Student: What is the target, and where is the binder meant to sit?

Tutor: It is an RNA-binding S4 domain-containing protein from Pseudomonadota, possibly just one domain of it. The site spans several strands, their neighbouring loops and a helical stretch. All structures and binding outcomes here are computed, not measured.

Student: The target sequence is MVRLDKWLWAARFFKTRSAAQQAIEGGKVKLNGERTKPARDLKPGDTLVIHIGDHEWVIVVARLSDRRGPASVARTLYEEDPASHARRQEQVANRRLMSEPAAGRHGRPTKRERRLLERWRRSG

The starting minibinder, 76 residues long, is HEDEGLTPAERWRREIRRARRYALELEREAEREIDAGADEDEVLERLRERGARRGPVYGEQARFYLRRLALRRAAQ

Predicted structure:
């Protein structure tokens, strides 16, 4: 069994366990739709909604771990809702458009932005 | 008519919400069939294919939630 705060650190959502605890206590993490506590034991299949900055991650716990490995290993601990992934990619694209005026001079979604949204349909 | 007045992004978000509702119903249907004794792998594959036939967004959402069900059952 693995505590929620340790798992979030192991999966690299937070740099430290203390940061994970603070996020959970601050309501930035929902477990199966509800506020939760750092000490909750996770199970595979649990759904987490995690707010980090302006981004929302919707994930399902795939494996338990109490060790923090490299990013490639951390990604194997969860699967992300395709809608969540697409929203983050859209947010990243919009931020680039604001910092690169030539890419966003039309004021509407570009072909590139639409292609990012369509790629989401294929990726899991 | 249904899409009248919506931007492409708004139509896409609405389609995702509809696909999520649909996928949650497939998850519940899968759970009921498996609990009743049906073969888990056969049920999950059939319902994944049904989602994919409904449309690409529906297929992706079905795959995600049916995978969630499989993970929950393996953890029991």
């Amino acid at each position: 069994m693995v505590r929620l705060d340790k798992w979030l650190w192991a999966a690299r959502f937070f740099k430290t366990r203390s940061a994970a605890q603070q996020a959970i206590e601050g309501g930035k993490v929902k477990l199966n739709g509800e506020r939760t506590k750092p000490a909750r034991d996770l199970k595979p299949g649990d759904t987490l909604v995690i707010h980090i900055g302006d981004h929302e991650w919707v994930i399902v716990v795939a494996r338990l771990s109490d060790r923090r490995g490299p990013a490639s290993v951390a990604r194997t601990l969860y699967e992300e809702d395709p809608a969540s992934h697409a929203r983050r990619q859209e947010q990243v694209a919009n931020r680039r458009l604001m910092s690169e005026p030539a890419a966003g001079r039309h004021g509407r979604p570009t072909k590139r932005e639409r292609r990012l949204l369509e790629r989401w349909r294929r990726s899991g | 008519h249904e899409d009248e007045g919506l931007t492409p992004a708004e139509r896409w978000r609405r389609e995702i919400r509809r696909a999520r509702r649909y996928a949650l119903e497939l998850e519940r249907e899968a759970e009921r069939e498996i609990d009743a004794g049906a073969d888990e792998d056969e049920v999950l594959e059939r319902l994944r294919e049904r989602g994919a036939r409904r449309g690409p967004v529906y297929g992706e959402q079905a795959r995600f939630y049916l995978r969630r069900l499989a993970l929950r059952r393996a953890a029991q």

For the first mutant, binder phenylalanine 64 to threonine: good idea or bad idea?

Tutor: Bad idea; predicted binding drops sharply. Phe64, in the binder's third helix, rests against the target's Val60, Glu80, Asp81 and Pro82. With threonine, no reliable bound arrangement emerges, so a small polar side chain probably cannot replace the ring. The starting design remains the parent sequence, the best so far, on which the next mutation is made.

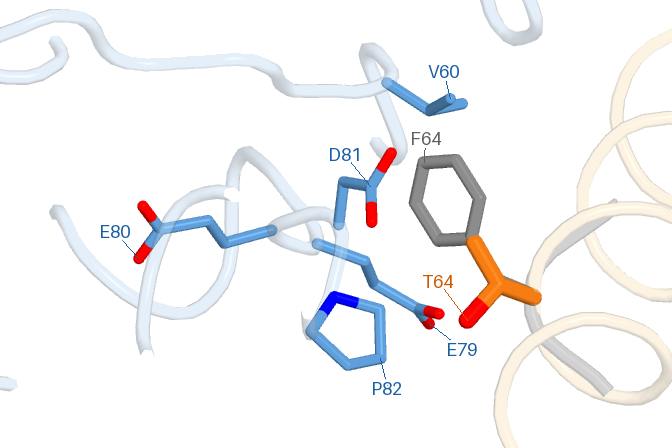
Phenylalanine 64 to threonine, overlaid on the parent's pose near target Val60 and Glu79 to Pro82, with the old side chain gray, the new one orange and target residues blue. Only one of the repeated predictions is pictured each time, with dashes for its possible hydrogen bonds; some don't hold up in repeat predictions, and the text doesn't count them.

Student: Does tryptophan 12 to glutamine improve the fit with the target?

Tutor: Yes, predicted binding improves greatly. Trp12, in the binder's first helix, lies against the target's Trp120, whereas Gln12 has no lasting partner, and the binder shifts position. Losing a contact doesn't itself explain a gain; perhaps the bulky ring favors a poorer placement. Gln12 joins the parent sequence.

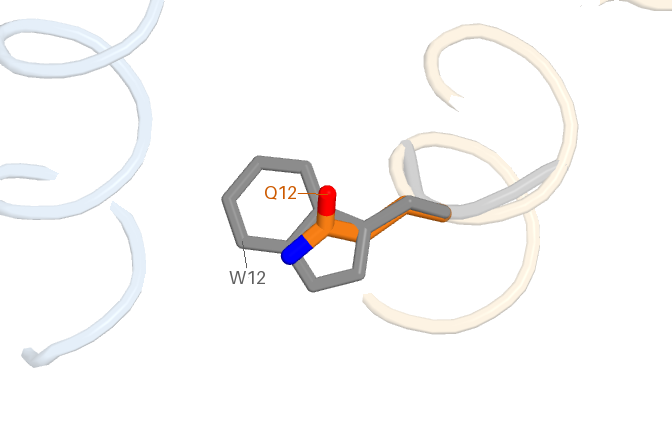
Tryptophan 12 to glutamine, with the old binder overlaid on the new pose and no target residue close enough to draw.

Student: Is binding preserved with arginine 72 to tyrosine?

Tutor: No, it's predicted to fall. From the third helix, Arg72 hydrogen-bonds to the target's Asn32 and the backbone of Gly45, and also lies against that glycine. Tyrosine only grazes target Pro44 and Gly45. Binder Leu71 picks up target Val60, but this apparently cannot make up for the lost hydrogen bonds.

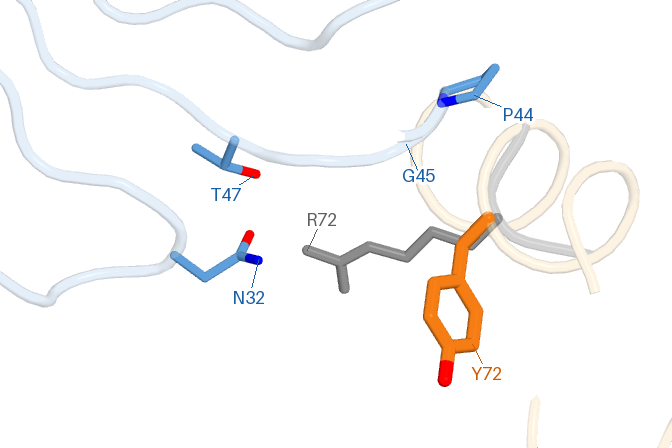
Arginine 72 to tyrosine, with target Asn32, Pro44, Gly45 and Thr47.

Student: Would arginine 67 to serine be predicted to improve on the parent sequence?

Tutor: No, it's a predicted step backward. Arg67, also in the third helix, lies along the target's Glu79 and forms a salt bridge with it. Serine is short and uncharged and hardly reaches that glutamate, which likely explains the loss.

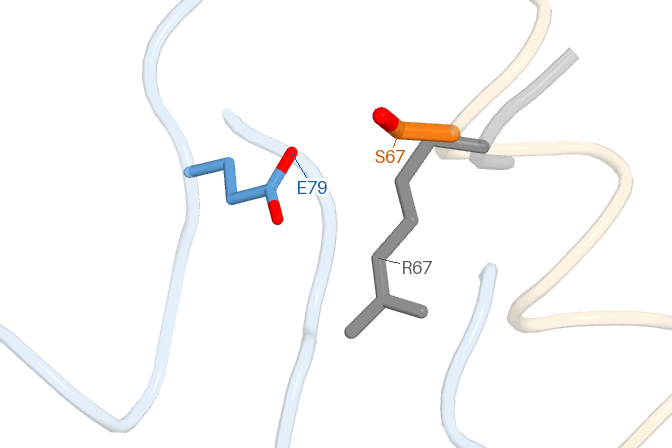
Arginine 67 to serine, with target Glu79.

Student: Is glutamate 60 to alanine an improvement for binding?

Tutor: Yes, a predicted improvement. This third-helix position sits against the target's Pro82 before and after, though the pose moves. Alanine favors helices and offers proline a nonpolar surface. It also removes a negative charge near an acidic stretch of the target, which may help. Ala60 is carried forward with Gln12.

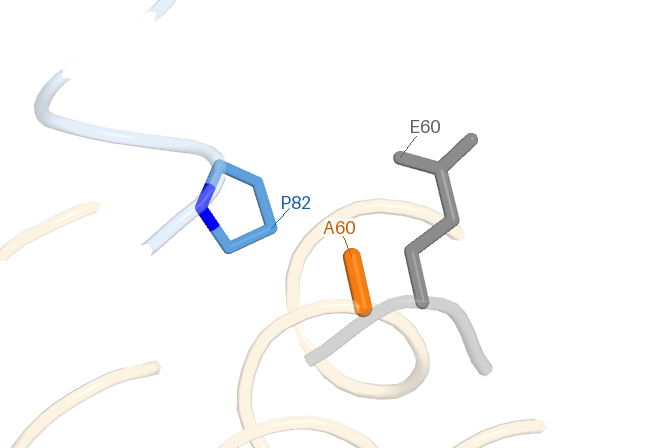
Glutamate 60 to alanine, with target Pro82.

Student: With arginine 72 to threonine, would the binder lose its grip?

Tutor: Yes, its modelled grip loosens greatly. The hydrogen bonds to target Asn32 and Gly45 vanish, threonine merely brushes Pro44 and Gly45, and the binder moves. Its Leu71 again gains target Val60 without rescuing the result. Neither a ring nor a short hydroxyl-bearing side chain seems to supply arginine's mix of reach and hydrogen-bond donors.

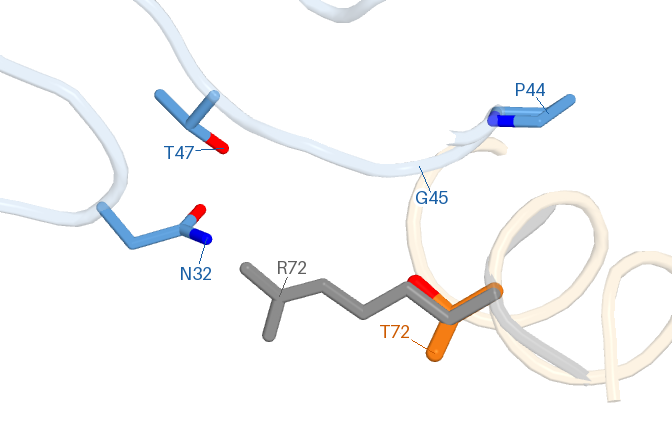
Arginine 72 to threonine, with target Asn32, Pro44, Gly45 and Thr47.

Student: Arginine 67 to glutamine: good idea or bad idea?

Tutor: Bad idea; computed binding falls steeply. The parent's salt bridge to target Glu79 gives way to a complex with no dependable pose. Glutamine is fairly long and can donate hydrogen bonds, but it is neutral, which suggests that positive charge matters here, perhaps along with arginine's extra length.

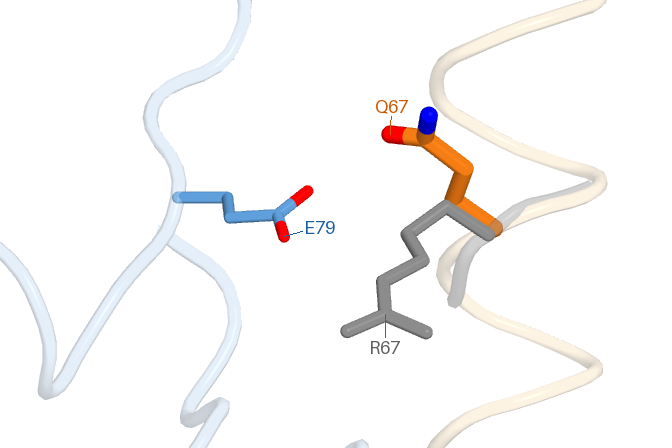
Arginine 67 to glutamine, overlaid on the parent's pose beside target Glu79.

Student: Does phenylalanine 64 to tryptophan make the interface more complementary?

Tutor: Yes, predicted binding improves. Tryptophan keeps phenylalanine's contacts with target Val60, Glu80, Asp81 and Pro82, extends to Val58 and Ile59, and hydrogen-bonds to the backbone of Glu79. Binder Leu71 also gains target Val60. The larger ring system probably covers the strand surface more fully, and its NH is a donor that phenylalanine lacks. Trp64 joins Gln12 and Ala60 in the parent sequence.

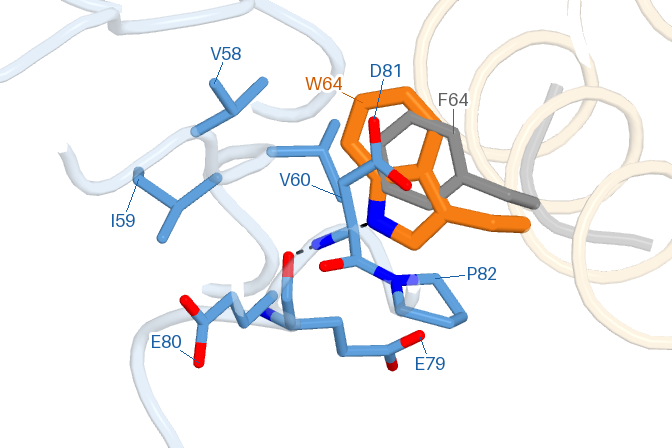
Phenylalanine 64 to tryptophan, with target Val58 to Val60 and Glu79 to Pro82.

Student: On this parent sequence, is binding preserved with arginine 67 to serine?

Tutor: No, it's predicted to be greatly reduced. In the parent, Arg67 still lies against target Glu79 and pairs with its charge; with serine, no convincing complex forms. The better packing at binder position 64 apparently does not make the salt bridge dispensable.

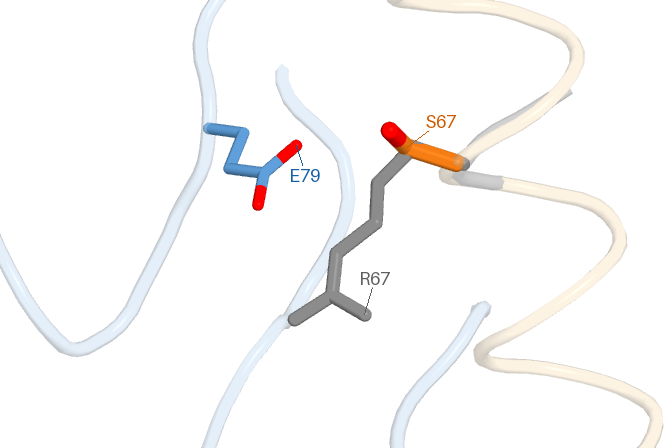
Arginine 67 to serine, shown with the target's Glu79.

Student: Should we expect alanine 38 to arginine to beat the parent sequence?

Tutor: No, the two are predicted to be roughly equal. Position 38 lies in a binder loop, and neither residue holds a contact with the target. The pose shifts, but the added charge finds no steady partner, and Ala38 stays.

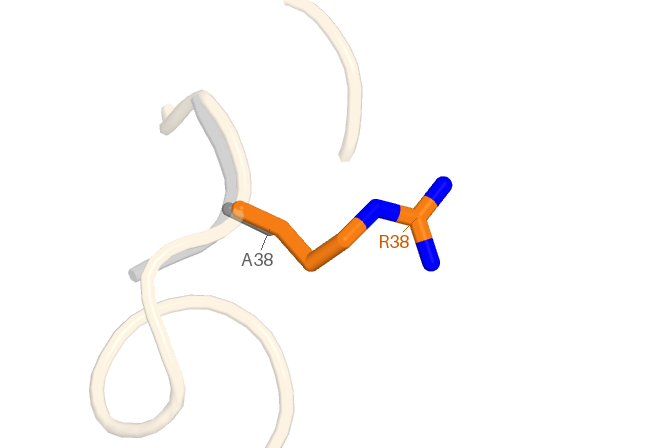
Alanine 38 to arginine, with the old binder overlaid on the new pose and no target residue within drawing range.

Student: Is arginine 17 to alanine an improvement on the parent?

Tutor: No, it's on par in the prediction. This first-helix residue has no stable target contact as arginine or alanine. Unlike Arg67, it has no salt bridge across the interface to lose. The parent is unchanged.

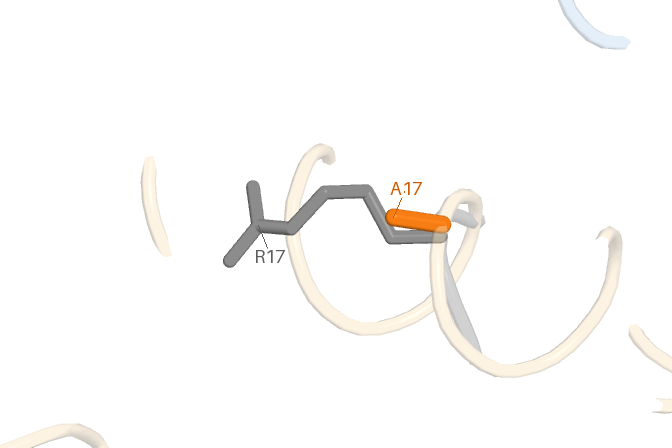
Arginine 17 to alanine, with no target residue near enough to show.

Student: Would threonine 7 to tryptophan loosen the binder's grip?

Tutor: No, its predicted grip stays about the same. Position 7 is in a loop near the binder's N-terminus, and neither side chain engages the target consistently. A large aromatic seems to add little without a surface to settle on, so Thr7 remains.

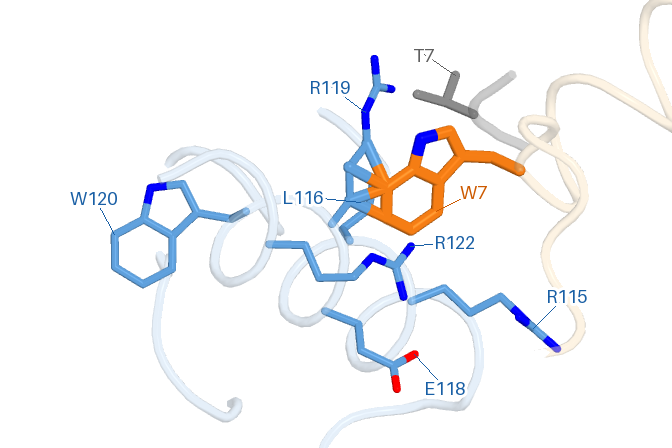
Threonine 7 to tryptophan, with target Arg115, Leu116, Glu118, Arg119, Trp120 and Arg122.

Student: Tryptophan 64 to lysine: good idea or bad idea?

Tutor: Bad idea; predicted binding drops a long way. Tryptophan's broad packing and its hydrogen bond to the target's Glu79 backbone give way to an uncertain pose. Lysine might look suited to the acidic neighbours, but a thin, charged chain probably cannot cover the target's valines and proline as a ring does.

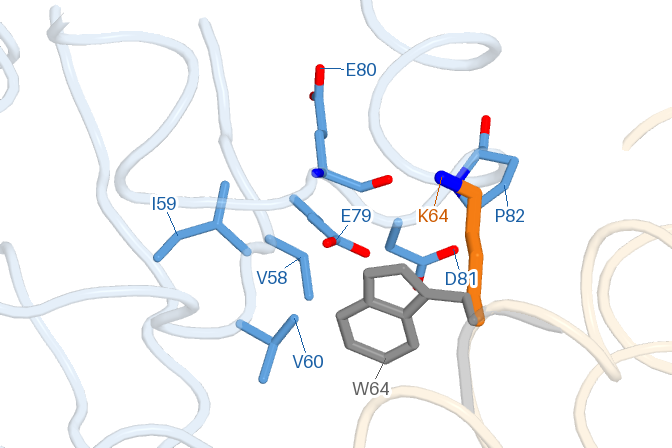
Tryptophan 64 to lysine, overlaid on the parent's pose with target Val58 to Val60 and Glu79 to Pro82.

Student: Does threonine 7 to methionine improve the fit?

Tutor: No, computed binding is essentially unchanged. Methionine, like threonine, finds no steady partner from this loop. The pose shifts, bringing binder Ala9 against target Glu90, binder Ile16 against target Trp120, and binder Pro56 against target Arg121. These extra contacts bring no clear benefit, and the mutation is not kept.

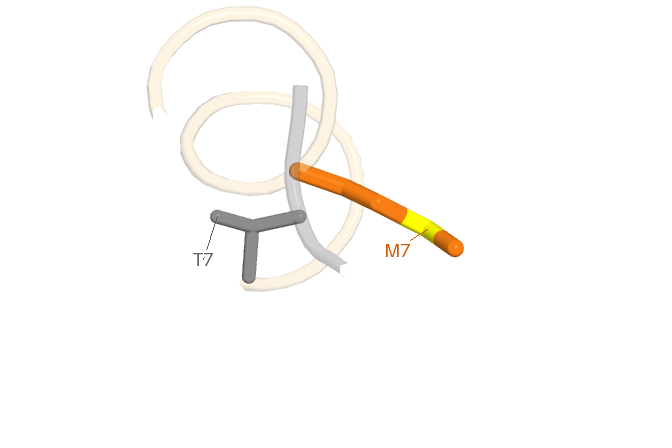
Threonine 7 to methionine, with the old binder overlaid on the new pose and no target residue close enough to draw.

Student: Is binding preserved with tryptophan 64 to leucine?

Tutor: No, it's predicted to be much weaker. Where tryptophan spans the target's Val58 to Val60 and Glu80 to Pro82, leucine leaves the binder without a trustworthy placement. So hydrophobicity alone seems insufficient. Taken with threonine and lysine, this points to a need for a broad, flat ring.

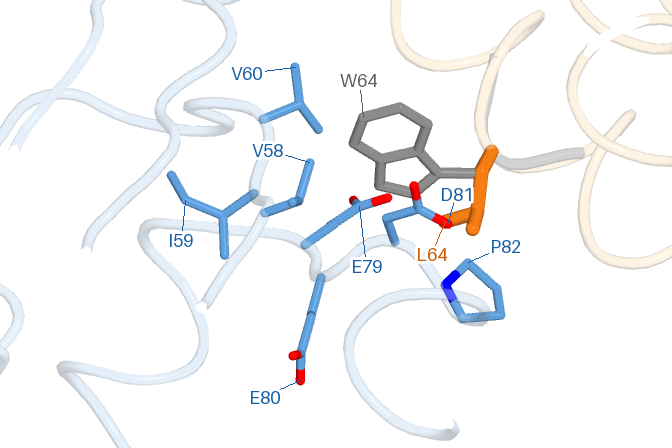
Tryptophan 64 to leucine, overlaid on the parent's pose with target Val58 to Val60 and Glu79 to Pro82.

Student: Is arginine 21 to alanine expected to do better than the parent sequence?

Tutor: No, predicted binding is roughly equal. Position 21, in the first helix, makes no persistent target contact before or after, so its charge probably contributes little to the interface. The parent keeps Arg21.

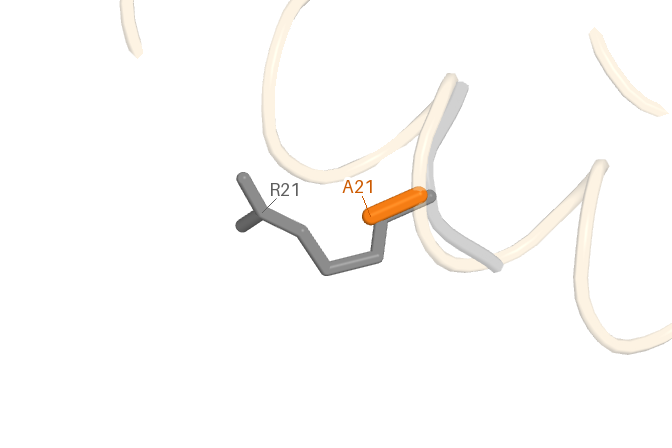
Arginine 21 to alanine, with no target residue close enough to appear.

Student: Is threonine 7 to serine an improvement?

Tutor: No, it's predicted to be on par. Trimming a methyl group leaves this loop position without a regular target contact, as before. Small, aromatic and flexible replacements all fare alike here, and Thr7 stays.

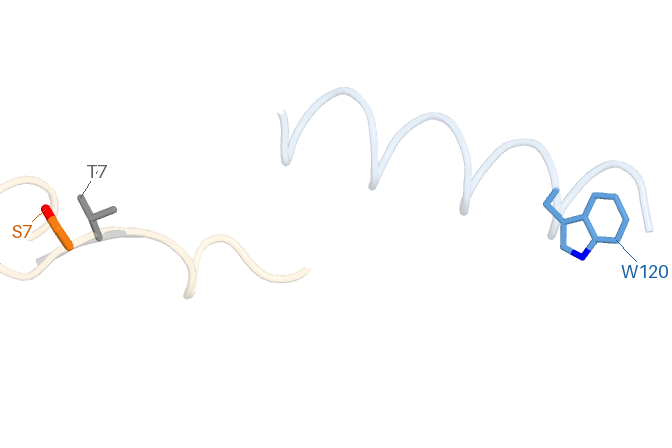
Threonine 7 to serine, with target Trp120.

Student: Which design comes out best overall?

Tutor: The one combining tryptophan 12 to glutamine, glutamate 60 to alanine and phenylalanine 64 to tryptophan. It is predicted to bind far better than the starting design, with a confidently modelled interface.

Its sequence is HEDEGLTPAERQRREIRRARRYALELEREAEREIDAGADEDEVLERLRERGARRGPVYGAQARWYLRRLALRRAAQ

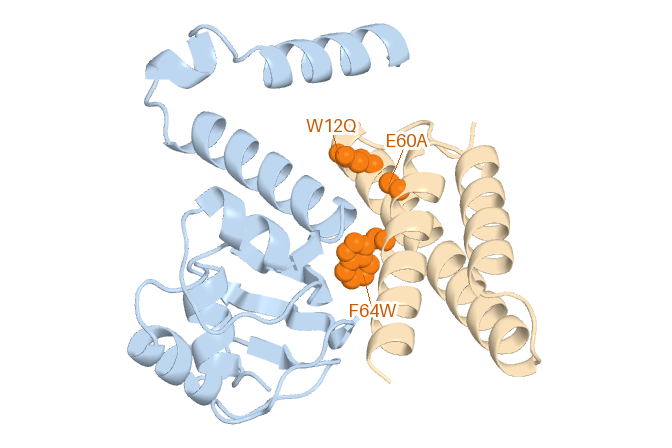
The whole final complex, with the target pale blue, the binder pale orange and side chains that differ from the start as orange spheres.

Student: So what does this target want from a binder?

Tutor: The predictions favor an interface carried mainly by the binder's third helix. Position 64 wants a large aromatic, best of all tryptophan among those tried, covering target Val58 to Val60 and Glu80 to Pro82 while hydrogen-bonding to the Glu79 backbone. Position 67 wants arginine for the salt bridge to target Glu79. Position 72 wants arginine too, which in the best design hydrogen-bonds to target Asn32, Thr47 and the Gly45 backbone. At position 60, small, neutral alanine is preferred to glutamate against target Pro82.

Other contacts support these, though no mutant tests them directly. On the third helix, binder Gln61 hydrogen-bonds to target Asp81 and binder Arg68 to target Thr47, while binder Leu71 meets target Val60 and Ala62, and binder Ala75 meets target Pro44. On the first, binder Arg13 pairs with target Glu90, and binder Ile16 rests on target Ala83.

The predictions argue against non-aromatic residues at binder position 64, neutral replacements for Arg67 or Arg72, and tryptophan at position 12, where glutamine does much better without a steady contact. The mutations tried at positions 7, 17, 21 and 38 make little difference, so the favored approach is to keep the aromatic anchor and the two arginines that follow it along the helix.